The target is GTP-dependent dephospho-CoA kinase from Methanosarcina mazei, an enzyme of coenzyme A biosynthesis. The site considered here consists mostly of loops, bordered by short stretches of helix and strand, and the binder is a nanobody.

Target sequence: MSVHIELPRELRPLMKKPLGILYRGKGRDTIEKFAGELSSPTKLISVGDVTTFHLLEAGIIPDICIVDDRTKRKPVSSDVSVRNRDKVYEEVSVDNPAGIITDELIRTLCEAFASEKLLRIFVRGEEDLATLPVILLAPPGSVVLYGQPDEGVVFVEVTEKKKEEIRALFEKLISKNQNNELDKIRRILDGHKDN

Starting nanobody: EVQLVESGGGVVQPGGSLRLSCAASGFTSSNNAVYWYRQAAGIERELIARILYKGNIKYVDSVKGRFTISRDNSENTMYLQMNSLRAEDTGLYYCAKSYLDRSGEALKIWGQGTLVTVSS

A model of the two together, with the target as the first chain:
Amino acid sequence: MSVHIELPRELRPLMKKPLGILYRGKGRDTIEKFAGELSSPTKLISVGDVTTFHLLEAGIIPDICIVDDRTKRKPVSSDVSVRNRDKVYEEVSVDNPAGIITDELIRTLCEAFASEKLLRIFVRGEEDLATLPVILLAPPGSVVLYGQPDEGVVFVEVTEKKKEEIRALFEKLISKNQNNELDKIRRILDGHKDN
Amino acid sequence: EVQLVESGGGVVQPGGSLRLSCAASGFTSSNNAVYWYRQAAGIERELIARILYKGNIKYVDSVKGRFTISRDNSENTMYLQMNSLRAEDTGLYYCAKSYLDRSGEALKIWGQGTLVTVSS
Repeated sequence: MSVHIELPRELRPLMKKPLGILYRGKGRDTIEKFAGELSSPTKLISVGDVTTFHLLEAGIIPDICIVDDRTKRKPVSSDVSVRNRDKVYEEVSVDNPAGIITDELIRTLCEAFASEKLLRIFVRGEEDLATLPVILLAPPGSVVLYGQPDEGVVFVEVTEKKKEEIRALFEKLISKNQNNELDKIRRILDGHKDN
Repeated sequence: EVQLVESGGGVVQPGGSLRLSCAASGFTSSNNAVYWYRQAAGIERELIARILYKGNIKYVDSVKGRFTISRDNSENTMYLQMNSLRAEDTGLYYCAKSYLDRSGEALKIWGQGTLVTVSS
């Protein structure tokens, strides 16, 4: 039985509010509105298939991208010989069923931020909830980009103030789950590195 | 067919300069990220410089202040200006460019490499 955090139904409205600056628009045009603000983030993270696709289309390569596992596909065609190409990302898969945040996802994110490699995380389940632990675990000065359905892209600058806001939200989630194993997850998300 | 071809490598004395070029053909988008890697004998390729969208540039510490990555306005050729060369800069230099294939896969397209030798 895996350790996880459930998002209670009464807390779901809190997740609909943008966690950062909302840049309204569609597709690549939205990317262009904030591309100048991406001068030199400590890490660049994208969450969601559509946002990640449009960043890549615009030539912007996140350090970490978190996408739905169903985006794994065979290439339908190849314009490039096998000898002259590599995938940009190292790839891992994690379970994160809808409405929860798994210990596996949190541990994978910890490892991703400790690495200098470009990483694509395929989520079996719901990847949107990864935005919360991403903000908590990312180094200060990082930027997190995620899609706001039918509105645009949310731009989150990771500051200590932003982390404090997200920790308060996580404390509500953890309190609802009251589990000793969740105390380890709480310590990890608060920046403690022992255990 | 997408292709990258490096040129400009050669033999140079310590303290000297070289300018590497990388010519791209067959790319359908002009906004691809561009990279320079180097590979010393017996070591894996090391990223040394990159340009992301809108000129976001990063260098590894060992080349900061000595190397400059750039690209032309057509975005079909990119460059690595290498100044104050040292013996440890000796290696095979690869350019790479990002490419989003038709299936949505992010790929890094490699050139064949150009040899830089820094020796007395």

All structures and outcomes below are computed predictions, not laboratory measurements. Residues are numbered sequentially along each chain, not by an antibody scheme, and every swap is in the binder.

## Variant 1: Y53N and K108F

In the starting binder, Y53 of CDR2 rests against target I60, and K108 of CDR3 pairs its backbone with that of target D86. Together, the swaps improve predicted affinity, and this variant becomes the running best.

N53 hydrogen-bonds to the backbone of target A58. F108 keeps the backbone pairing and adds a nonpolar contact with target V88. Either change could explain the gain.

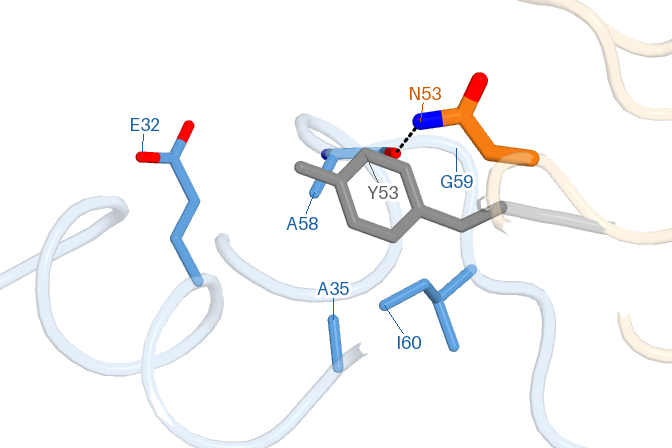
Y53N near target A58, G59 and I60, with the old side chain gray, the new one orange and target residues blue. The close-ups each come from a single predicted structure, whose polar contacts are dashed; the text counts only contacts that most of the models share.

## Variant 2: L107Y and F108Y

Binder L107 lies against target K87, and F108 against target V88. Given two tyrosines here, the variant is expected to fall short of the running best in binding.

Y107 spreads across target R85, D86 and K87, and Y108 reaches target I61. However, the binder shifts, losing the salt bridges from its E44 and R50 to target K117 and D63. The extra bulk may win local contacts at the expense of distant ones.

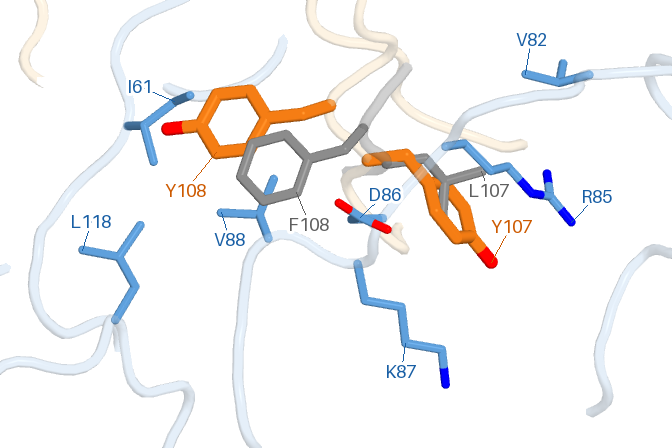
L107Y and F108Y beside target I61 and R85 to V88.

## Variant 3: A33P and F108Y

A33 in the binder's CDR1 only grazes target G59, while F108 contacts target D86 and V88. The variant is predicted to engage the target about as strongly as the running best, and neither swap is kept.

P33 meets target G59 and I61, and Y108 lies along target D86 to V88 with its backbone bond intact. Position 108 seems to accept either aromatic ring.

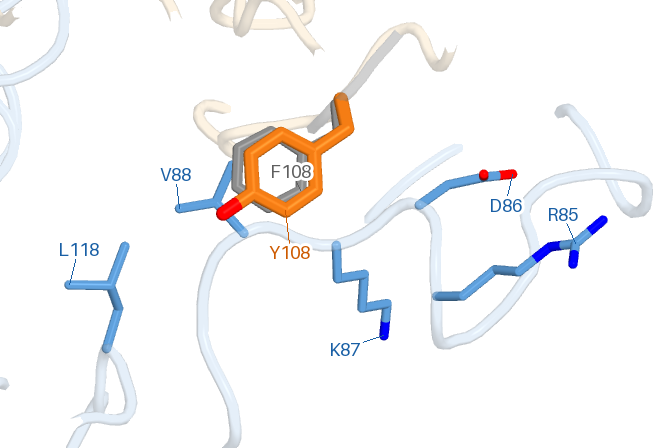
F108Y beside target D86, K87 and V88.

## Variant 4: K54N

K54 in the binder's CDR2 leans on target A35, a helix residue. The swap is probably neutral for modelled binding, and the running best stands.

N54 hydrogen-bonds to the backbone of target A35 and touches target I60. Meanwhile, binder K58 loses its bond to target T42, and binder N56 its packing against target S39, so gains and losses may cancel.

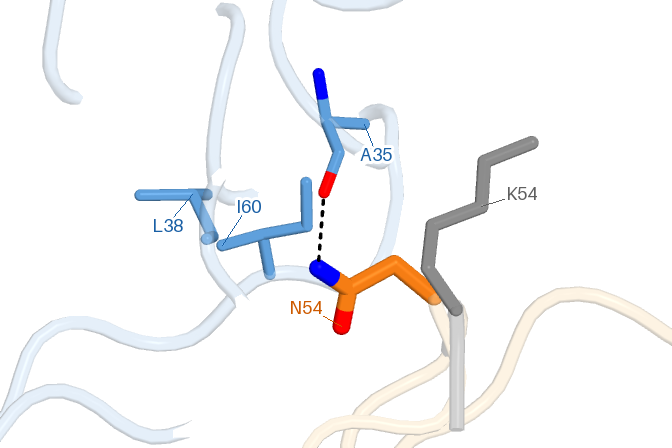
K54N among target A35, L38 and I60.

## Variant 5: N56Q and G104I

Binder N56, in CDR2, hydrogen-bonds to the backbone of target L38 and S39, while G104, in CDR3, brushes target F53 and L56. These swaps sharply weaken predicted affinity and are dropped.

The binder docks differently: Q56 has no stable partner, and I104 meets target E111, outside the original site. Glutamine may be too long for the backbone bonds, or isoleucine too bulky for a place that glycine fits.

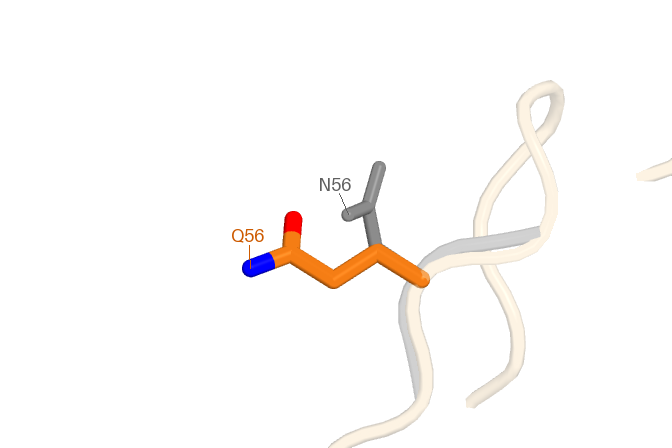
N56Q, with the earlier binder superimposed on the variant and no target residue near enough to draw.

## Variant 6: L100Y and F108I

L100 in the binder's CDR3 sits against the target helix at L56 and E57, and F108 covers target V88. With both replaced, binding is expected to fall far short of the running best.

The binder cannot be placed reliably, so its new contacts are unknown. Tyrosine might crowd the helix, or the branched isoleucine might be a poor substitute for a flat ring.

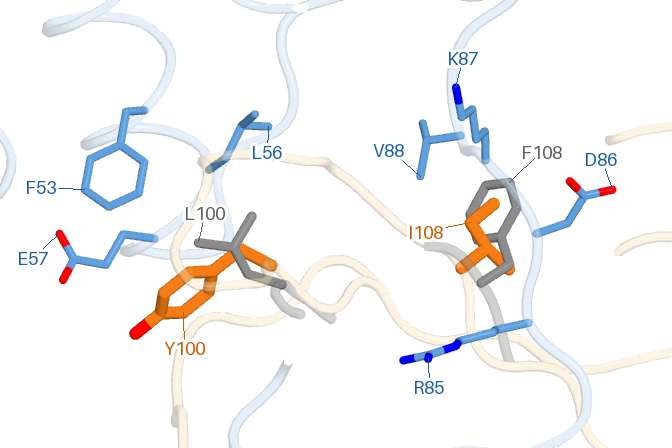
L100Y and F108I with target F53, L56, E57 and R85 to V88.

## Variant 7: A33P

Binder A33, at the edge of target G59, now changes alone. The variant binds about as strongly as the running best in the prediction and is not kept.

P33 touches target I61 to no evident benefit. Since A33P is neutral with or without F108Y, that tyrosine is probably neutral too, which makes L107Y the likelier cause of the loss in variant 2.

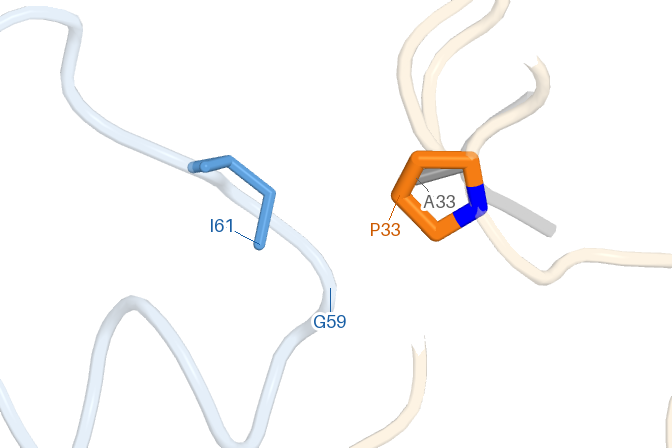
A33P next to target G59 and I61.

## Variant 8: K58Q and S103V

Binder K58, in CDR2, forms a salt bridge with target D63 and bonds to the backbone of target T42, though near the like charge of target K43. Binder S103 skims target K74 to V76. The prediction is a much poorer binder, so both swaps are dropped.

Q58 bonds to the backbone of target P41 and T42 but cannot form the salt bridge, and V103 meets target S77. The lost charge is a plausible cause, although valine may also disturb CDR3.

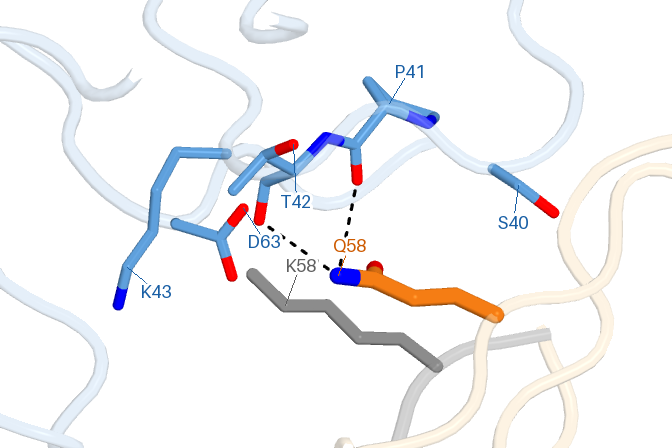
K58Q near target P41, T42, K43 and D63.

## Variant 9: K58H and E105F

Both binder residues make salt bridges, K58 with target D63 and E105, in CDR3, with target R120. Replacing them greatly weakens predicted affinity, and the running best stands.

No dependable docking emerges. Histidine is mostly uncharged and phenylalanine is nonpolar, so both charge pairs are presumably lost, though their separate costs are unknown.

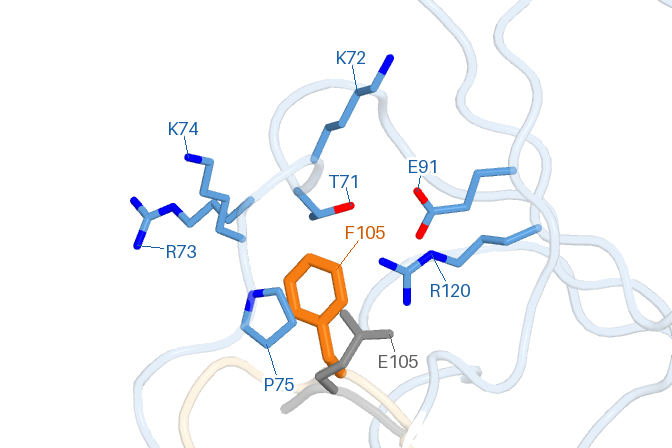
E105F with target E91, R120 and the T71 to P75 stretch.

## Variant 10: N32D and N53S

Binder N32, in CDR1, has no lasting target contact, while N53 bonds to the backbone of target A58. Given these swaps, the variant is expected to surpass the running best in binding, and both are carried forward.

S53 nestles against target G59 and hydrogen-bonds to its backbone, whereas D32 still has no steady partner. A short polar side chain may suit the exposed backbone at glycine, but an indirect effect of the new charge cannot be excluded.

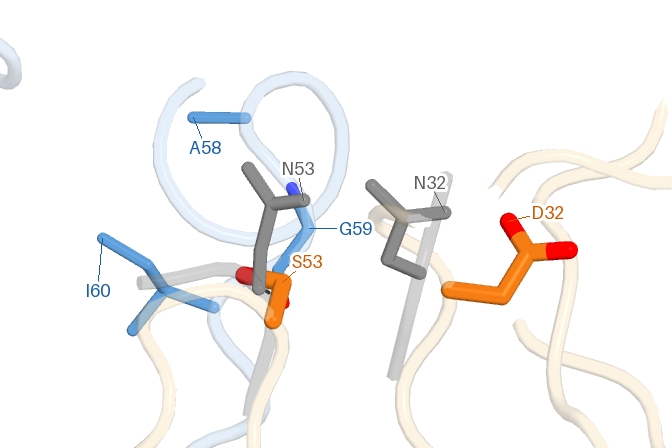
N32D and N53S with target A58, G59 and I60.

## Variant 11: G104V and A106Y

Binder G104 lightly touches target F53 and L56. Binder A106 pairs backbones with target V88 and lies against it and Y89. The variant is predicted to engage the target far less strongly than the running best and is set aside.

The binder moves, placing V104 on target R107 and E111, and Y106 on target C110, F113, A114 and L137. Both variants that enlarge G104 relocate CDR3, suggesting a need for glycine's size or flexibility, although neither tests it alone.

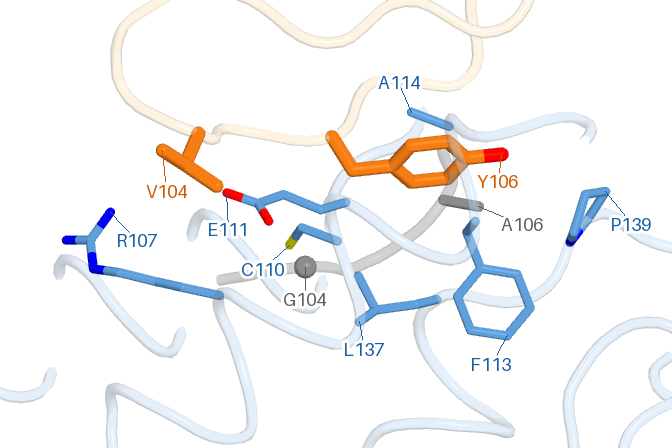
G104V and A106Y near target R107, E111, F113 and L137, with the earlier binder superimposed on the variant.

## Variant 12: R50N

R50 in the binder's CDR2 forms a salt bridge with target D63. The computed result is probably a far worse binder, so arginine stays.

The modelled complex is too uncertain to show new contacts. This lone swap shows that the position matters, but not why: arginine might supply charge attraction, support for neighboring binder residues, or both.

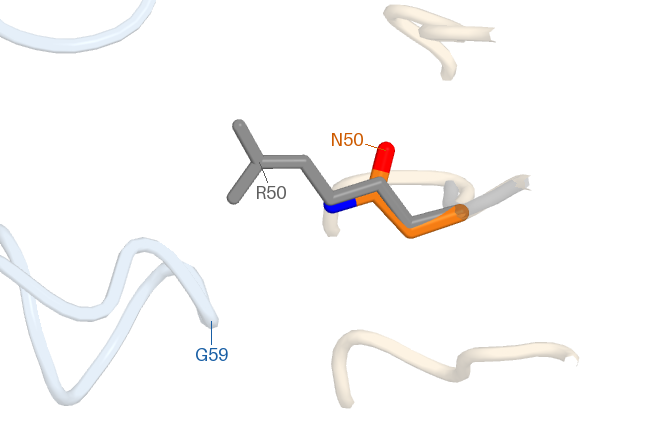
R50N near target G59, with the earlier binder superimposed on the variant.

## Variant 13: K54N

In the running best, which now carries D32 and S53, K54 rests on target I60. Here the swap improves predicted affinity and is carried forward.

N54 again bonds to the backbone of target A35 and touches target I60, while binder S53 gains backbone bonds to target A58 and G59. The same swap is neutral in variant 4, so its benefit may depend on the neighboring serine. Binder R50 loses its bridge to target D63, suggesting that this bridge alone does not explain variant 12.

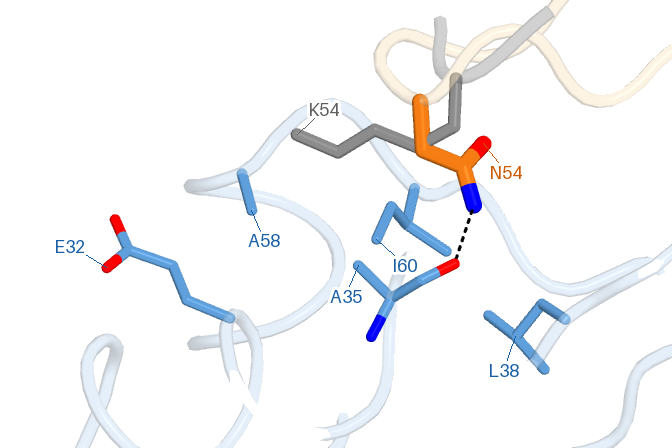
K54N among target A35, L38, A58 and I60.

## Variant 14: S53H and E105W

Binder S53 bonds to the backbone of target A58 and G59, and E105 pairs with target R120 while touching target K87. With these swaps, binding is expected to fall far below the running best, and neither is kept.

No trustworthy placement is found. Histidine may be too large for the close backbone fit, and tryptophan removes a charge. Both variants with an aromatic residue at 105 fare badly, though each carries another swap.

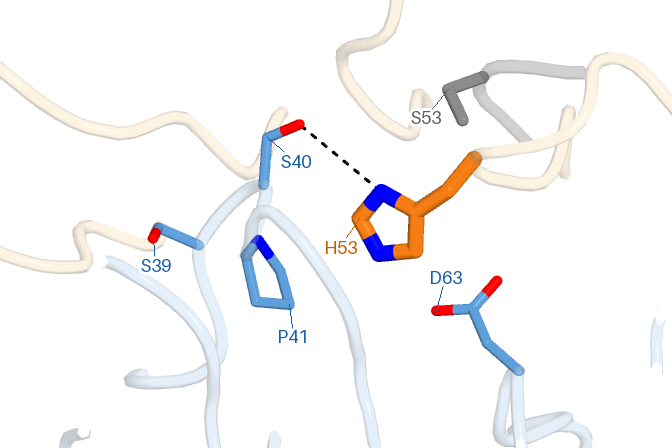
S53H near target S39, S40, P41 and D63, with the earlier binder superimposed on the variant.

## Variant 15: N54D and A106L

Binder N54 contacts target A35 and I60, while A106 touches target L56 and V88. The variant is predicted to engage the target about as strongly as the running best, which stays in place.

D54 has no stable contact, perhaps because aspartate lacks asparagine's side-chain hydrogen-bond donor. L106 keeps the backbone pairing and lies against target I61, V88 and Y89. A gain at one position may offset a loss at the other, or both may matter little.

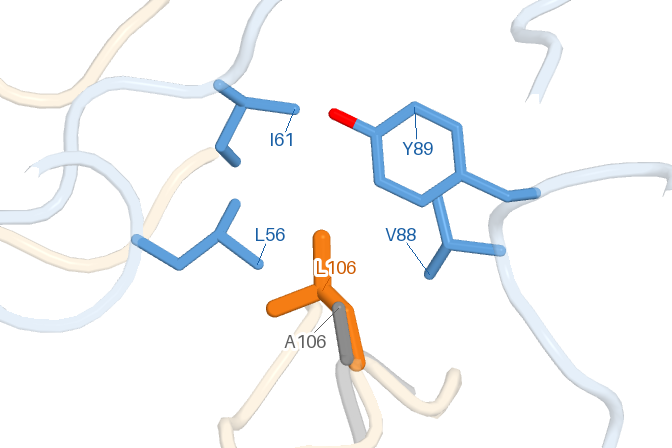
A106L among target L56, I61, V88 and Y89.

## What the target wants

The best design overall is variant 13. It differs from the start by N32D, Y53S, K54N and K108F, and is predicted to bind far better, with a confidently modelled interface.

Final nanobody: EVQLVESGGGVVQPGGSLRLSCAASGFTSSNDAVYWYRQAAGIERELIARILSNGNIKYVDSVKGRFTISRDNSENTMYLQMNSLRAEDTGLYYCAKSYLDRSGEALFIWGQGTLVTVSS

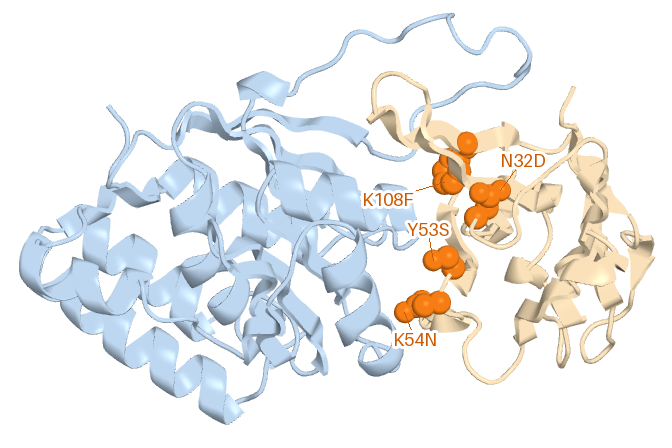
The final complex, with the target pale blue, the binder pale orange and side chains that differ from the start as orange spheres.

The predictions favor a CDR2 that meets exposed target backbone with short polar side chains: S53 at target A58 and G59, N54 at target A35, and N56 at target L38 and S39. In CDR3 they favor backbone pairing of binder 106 and 108 with target V88 and D86, supported by nonpolar packing. That means leucine at 100 against the target helix, leucine at 107, an aromatic ring at 108, and alanine or possibly leucine at 106.

They also favor keeping binder R50, along with K58 opposite target D63 and E105 opposite target R120. The changes to avoid are removing those charges and adding bulk at binder 53, 56, 100, 104 or 107, although all of these warnings except that for R50 rest on paired swaps.